Minibinder variants against a bacterial ubiquitin-like domain-containing protein

The target is a bacterial ubiquitin-like domain-containing protein, possibly just one domain of it. Its site consists of a strand near the C-terminus and neighbouring proline-containing loops.

Target sequence: MADKNVTLVLPSGGTRNAEVPDDVPVKELMPELATTLELPTAGPDGRPVSYRMDSKALGRELQEDETLESAGVPEDDRLMLTADITAG

Starting minibinder, 88 residues: NNSLADRAGLYNRRVYAKKLPDGRYEVTLKMYRVDEDGEELLQFRHTDPVPAEELEAALALQLEIAELMAKEYGVPLDPDNVEIIFEN

A model of the two together, with the target as the first chain:
Amino acid sequence: MADKNVTLVLPSGGTRNAEVPDDVPVKELMPELATTLELPTAGPDGRPVSYRMDSKALGRELQEDETLESAGVPEDDRLMLTADITAG
Amino acid sequence: NNSLADRAGLYNRRVYAKKLPDGRYEVTLKMYRVDEDGEELLQFRHTDPVPAEELEAALALQLEIAELMAKEYGVPLDPDNVEIIFEN
């Protein structure tokens, strides 16, 4: 199990350097990151917030079933977190 | 005297209305942070499908959601960069 050094860019624009496991799917990784980063879990309409992850190096959103390893996210990448609220 | 060069750090708002095969509209708010290079980084997304007769109200609601999201995350909106986009 290997960790990858990344810069997390929060929805507020703030940044955090982190070591993130590269073999955990984004779907499972994001709730733990959101908790650690103390990000809001509910939107202004009361619906749950999920967080999506975009890789700056890859230029795309990571799919929920991808890991950082399987997506090819490089060491020291910037990973941008998007607050996503979808009804229905 | 406000200049476009002062846009870094502000959030642009776009609201998309996409007509669905069943006649409803999928209405999506996207909010982008402008970085120091002038590039837009997606930070917030809020999607709500609505009946066609509710489209105008849904567009207005998404703009209100944008104000509430900005307040919750403590981020500044660009007052001059708001766009409504209709998709086929």

Every structure and binding outcome described here is computed rather than measured. In the starting design, binder strand 3 pairs with target Thr82 to Ala87 through backbone hydrogen bonds. Binder helix 2 lies against the target loop spanning Pro40 to Asp45, while binder strands 1 and 2 reach target Pro11 to Gly13. Each variant is made from the running best, initially the starting design, and compared with it.

Following R45L+Y73L, predicted affinity for the target decreases sharply. In the starting design, binder Arg45 on strand 3 forms a salt bridge with target Asp84, and binder Tyr73 on helix 2 rests against target Pro11 and Pro40 while hydrogen-bonding to Tyr51. Leucine can supply neither polar interaction. The variant has no reliable placement on the target, and neither mutation can be blamed alone.

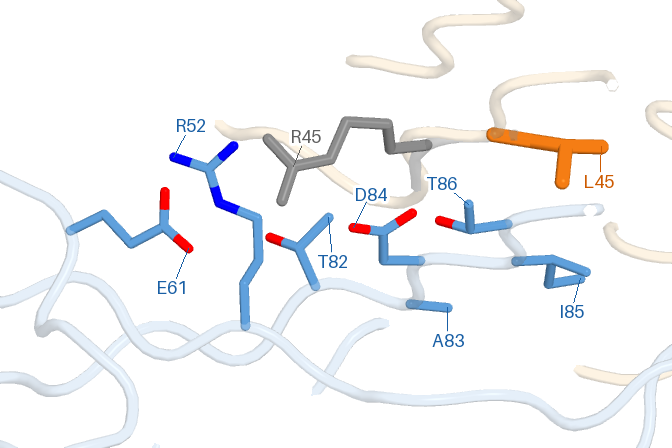
R45L near target Arg52 and Asp84, with the old side chain in gray, the new one in orange and target residues in blue. Only one of the repeated predictions is pictured each time, with dashes for its possible hydrogen bonds; the text goes by what most predictions agree on, which may be fewer bonds.

The Q43R variant is predicted to perform far worse than the running best. Binder Gln43 on strand 3 touches target Pro11 and pairs with the backbone of Ala83. Arginine adds length and positive charge, but the resulting complex is too uncertain to show what goes wrong.

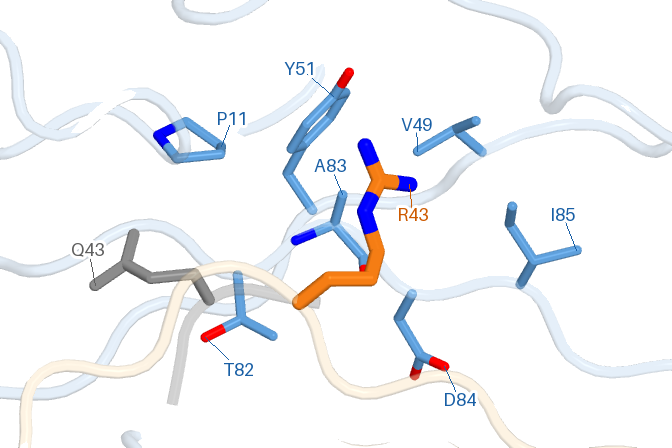
Q43R, laid onto the earlier design's pose, near target Pro11, Thr82 and Ala83.

Bearing Y73L+V75W, the binder is expected to bind much less strongly. The Tyr73 ring and hydroxyl are removed, and binder Val75, a loop residue against target Ser12, becomes far bulkier. Lost contacts or crowding could each be responsible, but no dependable bound arrangement emerges to distinguish them.

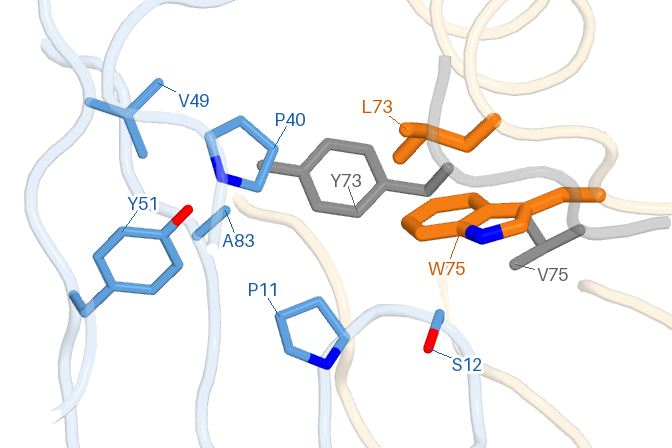
Y73L+V75W near target Pro11, Ser12, Pro40 and Tyr51.

Incorporating I65L is predicted to reduce affinity. Binder Ile65 on helix 2 only grazes target Pro44, and leucine makes fuller contact with it. Elsewhere, binder Thr47 loses its packing against target Thr86, which may outweigh the local gain. The starting design remains the running best.

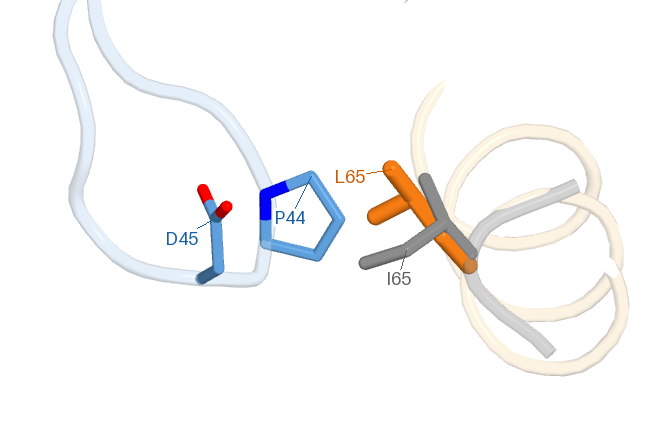
I65L beside target Pro44 and Asp45.

With M69L, the binder is modelled as tighter than the running best, and the mutation is carried forward. Binder Met69 on helix 2 touches target Pro44 and Ile85, whereas leucine touches only Pro44. The contacts do not explain the gain, though a less flexible side chain may cost less to hold in place.

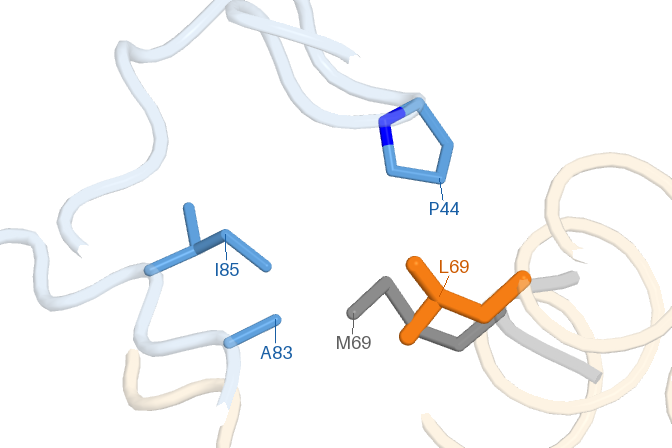
M69L near target Pro44, Ala83 and Ile85.

Following K30Q, computed affinity falls far below that of the running best. Binder Lys30 on strand 2 has no consistent contact with the target, yet the glutamine variant cannot be placed with confidence. The mutation removes a positive charge, but the interface contacts offer no explanation.

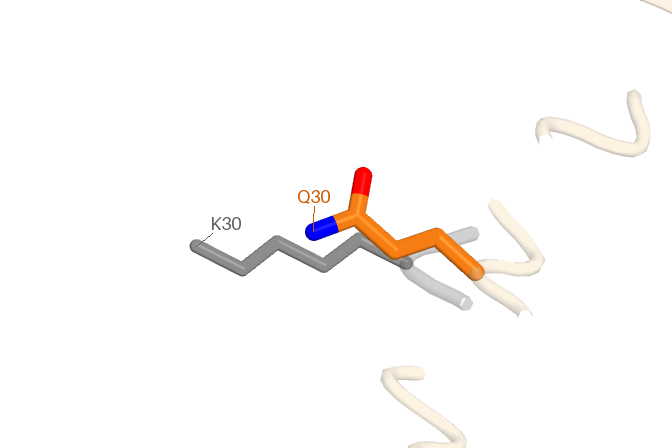
K30Q on the binder, with no target residue close enough to be drawn.

The F44Y variant performs far worse than the running best in the prediction. Binder Phe44 on strand 3 sits against target Pro11 and Ala83, both nonpolar. Tyrosine adds a hydroxyl that may lack room or a hydrogen-bond partner there, although the variant's position is too uncertain to confirm this.

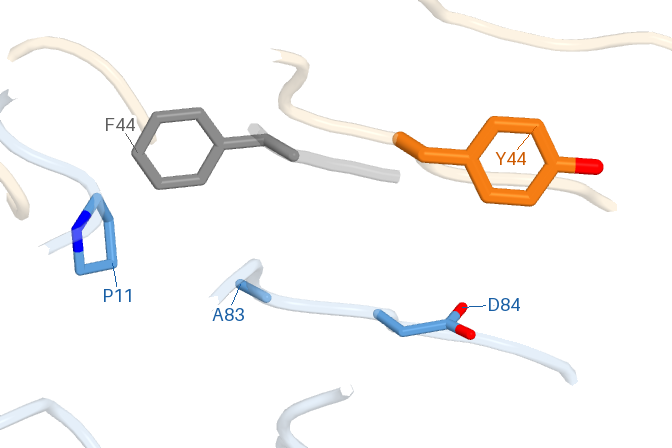
F44Y near target Pro11, Ala83 and Asp84.

Bearing E72M, the binder is predicted to bind more strongly, and this variant becomes the running best. Binder Glu72 on helix 2 contacts target Pro40, and methionine extends that contact to Gly43 and Pro44. A long, uncharged side chain probably suits this stretch of proline and glycine, which has no charge to complement a carboxylate.

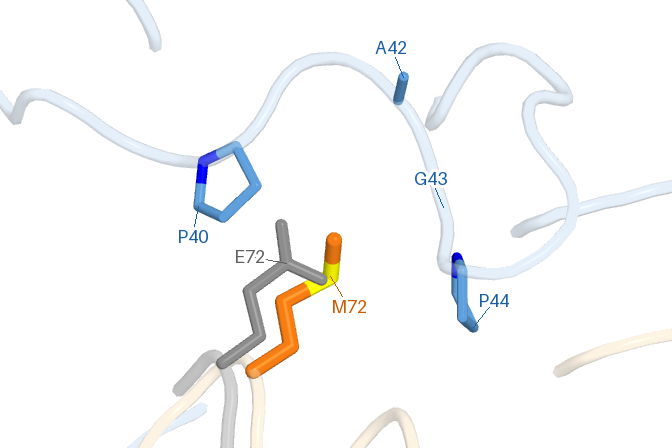
E72M beside target Pro40, Ala42, Gly43 and Pro44.

Incorporating L69M+M72L is expected to reduce affinity greatly. Binder Met69 regains target Ile85, and binder Pro49 picks up target Gly88, but Leu72 reaches only target Pro40, leaving Gly43 and Pro44. The variant both undoes a favorable mutation and shortens the reach at position 72, so each may contribute. Leu69 and Met72 stay in the running best.

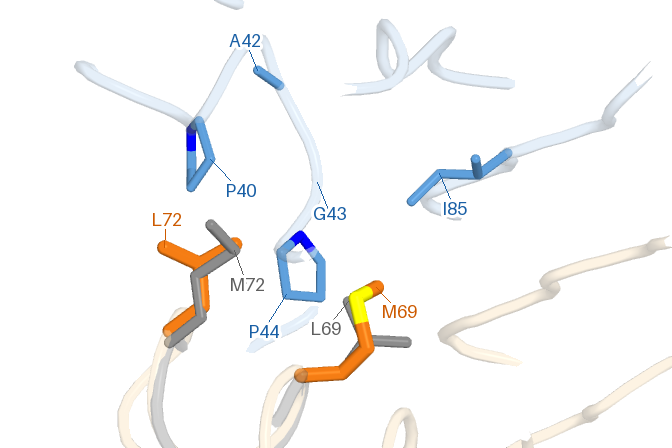
L69M+M72L near target Pro40, Gly43, Pro44 and Ile85.

With R45Y, the binder is modelled as much looser than the running best. Binder Arg45 lies near the like-charged target Arg52, but forms the salt bridge to Asp84 and pairs with the backbone of Ala83 and Ile85. Tyrosine instead hydrogen-bonds to target Asp45 and leans on Ile85 and Ala87. Binder Thr47 also loses its backbone bond to target Ile85, and binder Ile65 its contact with target Pro44, suggesting that the strand pairing and nearby packing are disturbed.

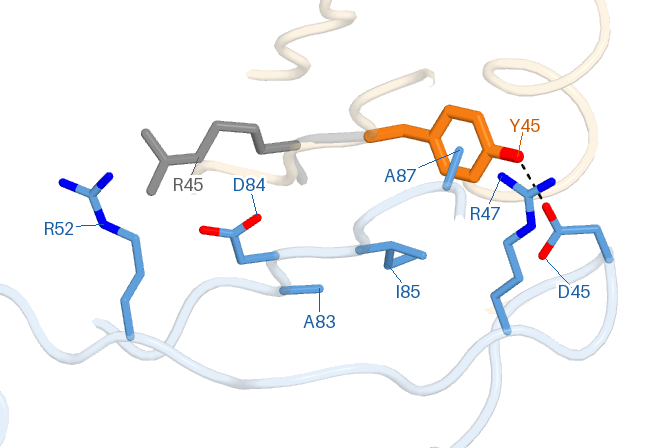
R45Y among target Asp45, Arg52, Asp84, Ile85 and Ala87.

Following L42N+H46Q, predicted affinity drops steeply. On strand 3, binder Leu42 meets target Thr82 through both packing and a backbone hydrogen bond, while binder His46 hydrogen-bonds to target Asp45 and lies against Ile85. The amide replacements may pack less well, and asparagine is a poor strand former. With no trustworthy complex, their effects cannot be separated.

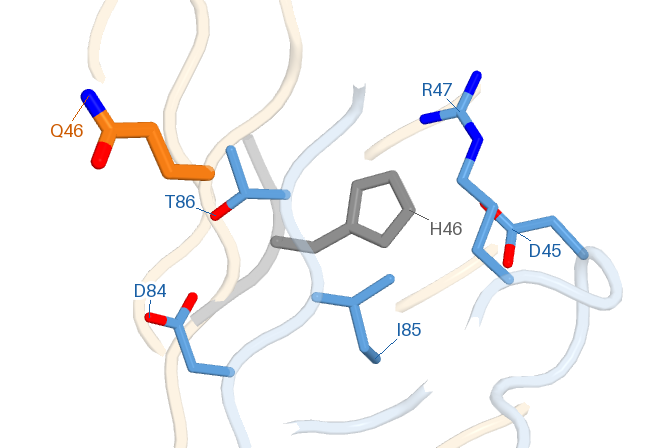
H46Q, laid onto the earlier design's pose, near target Asp45 and Ile85.

The Q43E variant is predicted to fare far worse than the running best. Glutamate keeps roughly the shape of binder Gln43 but puts a negative charge beside target Pro11 and Ala83. That charge may be poorly accommodated, though the variant settles into no convincing position from which to judge.

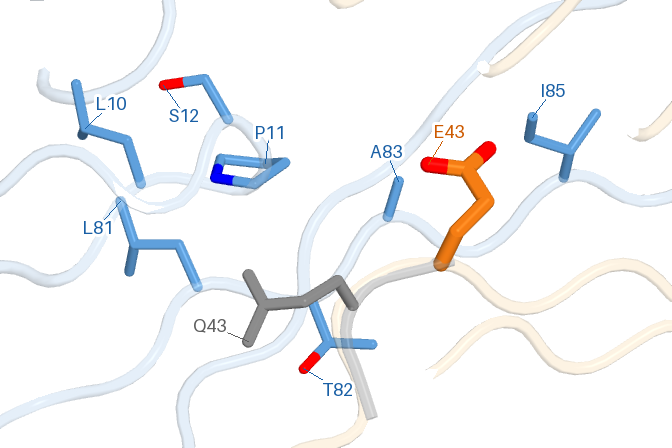
Q43E near target Pro11, Ser12 and Ala83.

Bearing L68M, the binder is expected to bind with about the same strength. Leucine and methionine at this helix 2 position both rest on target Pro44, so either nonpolar side chain appears adequate. The running best keeps Leu68.

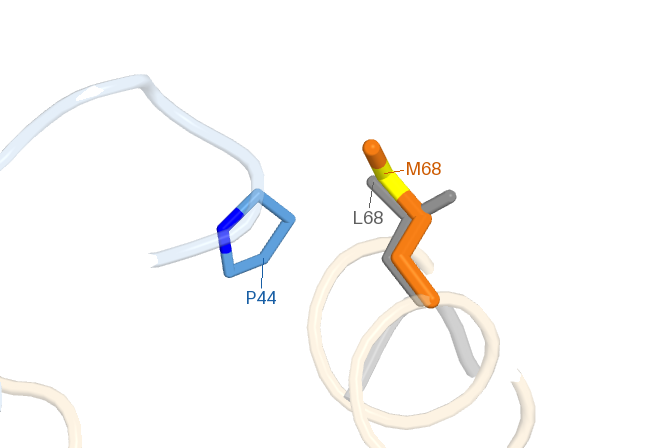
L68M beside target Pro44.

Incorporating Q43R+D48M is predicted to boost affinity, and both mutations are carried forward. Binder Arg43 keeps the contacts that glutamine makes with target Pro11 and Ala83. Further along strand 3, binder Asp48 has a salt bridge to target Arg47, which methionine exchanges for a glancing contact with Ala87. Binder Pro49 gains target Gly88, while binder Thr47 loses target Thr86. These shifts do not clearly explain the gain. Since Q43R alone does badly in the starting design, its effect seems to depend on Met48, the helix 2 mutations, or both.

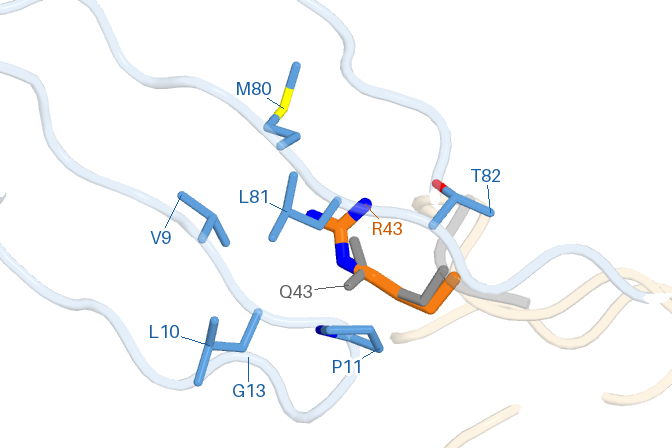
Q43R near target Val9, Pro11, Met80 and Leu81.

With R7K+L42I, the binder is modelled as looser than the running best. Neither arginine nor lysine at binder position 7, on helix 1, holds a lasting target contact. Binder Ile42 keeps the backbone bond to target Thr82 but loses leucine's packing there, and binder Arg33 leaves target Gly13. These losses may outweigh the new contacts of binder Arg43, which touches target Met80 and hydrogen-bonds to the backbone of Val9 and Leu81.

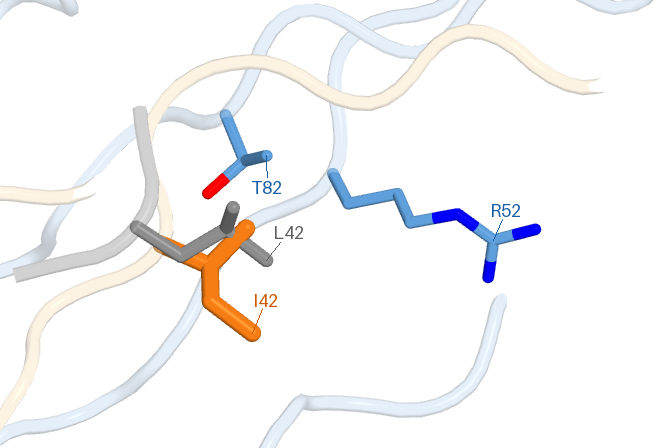
L42I near target Arg52 and Thr82.

Following R43E+M72E, computed affinity decreases by a wide margin. Binder Glu43 still pairs with target Ala83 but trades packing on Pro11 for a hydrogen bond to the Ser12 backbone. Binder Glu72 merely skims the target loop from Pro40 to Pro44, and binder Tyr11 loses its bond to the target Pro11 backbone. The result agrees with the earlier comparisons involving glutamate at each position, without showing which matters more.

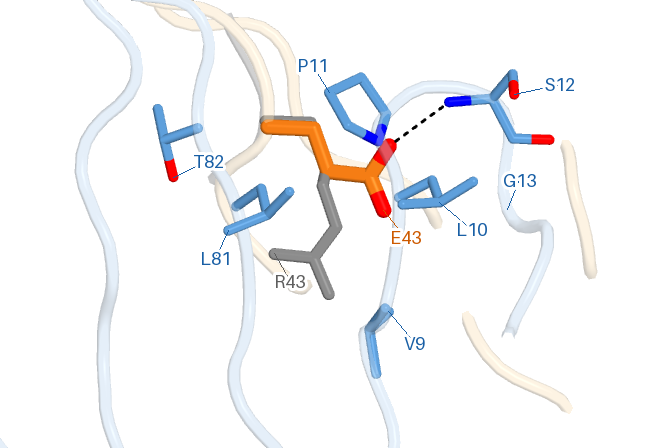
R43E near target Pro11, Ser12 and Thr82.

The Y11F+R43Q variant is predicted to perform much worse than the running best. Binder Tyr11 on strand 1 hydrogen-bonds to the backbone of target Pro11 and Ser12, whereas phenylalanine, lacking the hydroxyl, retains only the packing against Ser12. Binder Gln43 makes the same contacts as arginine, and binder Leu42 loses its packing against target Thr82. The missing hydroxyl is a plausible cause, but no variant isolates it.

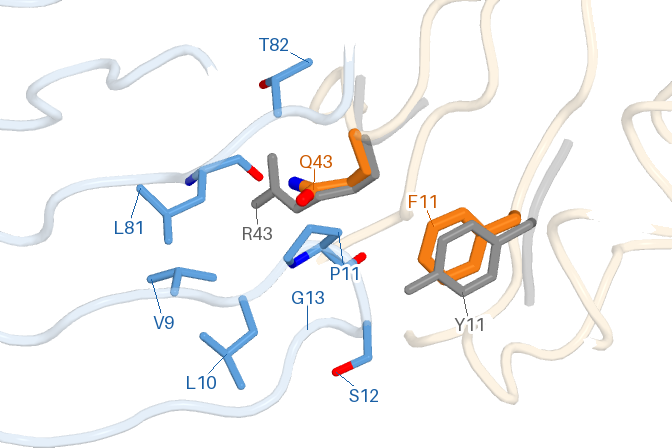
Y11F+R43Q near target Pro11, Ser12, Gly13 and Thr82.

Bearing L42V+R45A, the binder is expected to bind far less strongly. Both positions keep their backbone hydrogen bonds, but binder Val42 no longer packs against target Thr82, and binder Ala45 has neither the packing nor the salt bridge with target Asp84. This suggests that strand pairing needs support from the side chains along it.

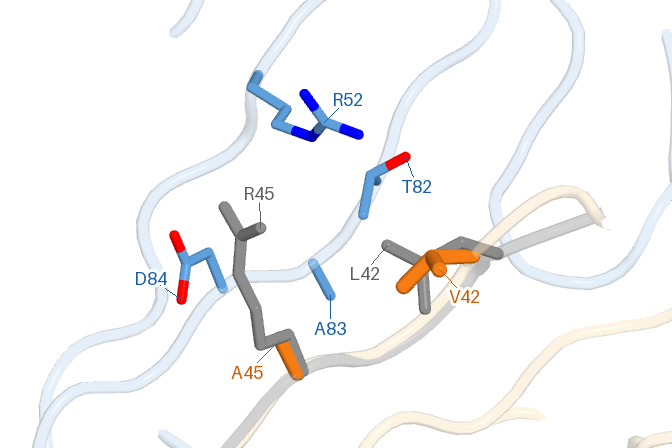
L42V+R45A near target Arg52, Thr82, Ala83 and Asp84.

Incorporating Y73A is predicted to reduce affinity severely. Alanine gives up the packing against target Pro11 and Pro40 and the hydrogen bond to Tyr51, leaving a faint contact with Ser12. Binder Arg45 also loses its packing against target Asp84, and a new hydrogen bond from binder Arg43 to target Thr82 does not compensate. The tyrosine probably anchors helix 2 by bridging the target's loops.

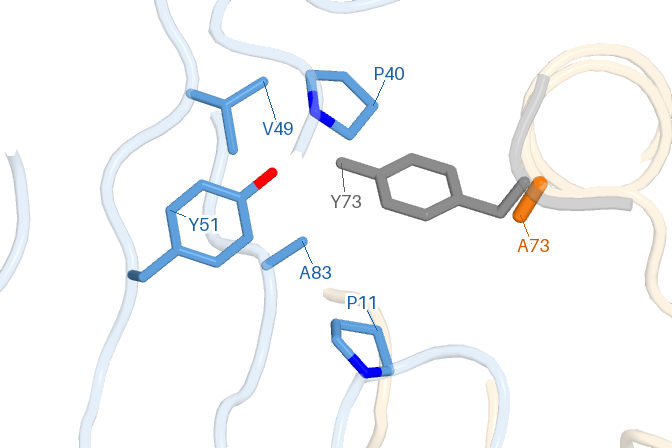
Y73A near target Pro11, Pro40 and Tyr51.

The best design overall carries Q43R+D48M+M69L+E72M. It is predicted to bind far better than the starting design, and its interface is modelled with confidence.

Final sequence: NNSLADRAGLYNRRVYAKKLPDGRYEVTLKMYRVDEDGEELLRFRHTMPVPAEELEAALALQLEIAELLAKMYGVPLDPDNVEIIFEN

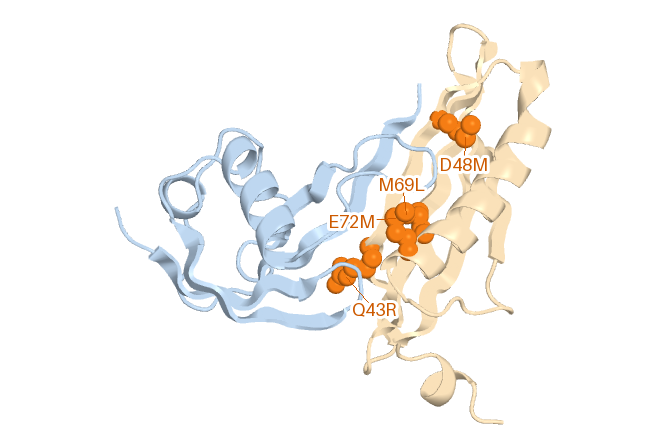
The whole final complex, with the target in pale blue, the binder in pale orange and side chains that differ from the start as orange spheres.

The predictions favor a binder that pairs a strand with target Thr82 to Ala87 and supports it with suitable side chains. On the binder, these are Phe44 against target Pro11 and Ala83, Arg45 opposite target Asp84 and, on evidence from paired mutations only, Leu42 against target Thr82 and His46 beside target Asp45. Binder Arg43 and Met48 are favored as a pair, in a design that already has Leu69 and Met72.

Over the target's Pro40 to Pro44 loop, the predictions favor a nonpolar face on binder helix 2: isoleucine at 65, leucine or methionine at 68, leucine at 69 and methionine at 72. Binder Tyr73 supplies a ring for the target prolines and a hydroxyl for target Tyr51, and the hydroxyl of binder Tyr11 probably helps hold the target backbone at Pro11 and Ser12.

In the binder, the predictions argue against glutamate at 43 or 72, tyrosine at 44 or 45, leucine at 65 and a smaller side chain at 73. They also favor keeping Lys30 over glutamine, even though no direct contact accounts for that preference.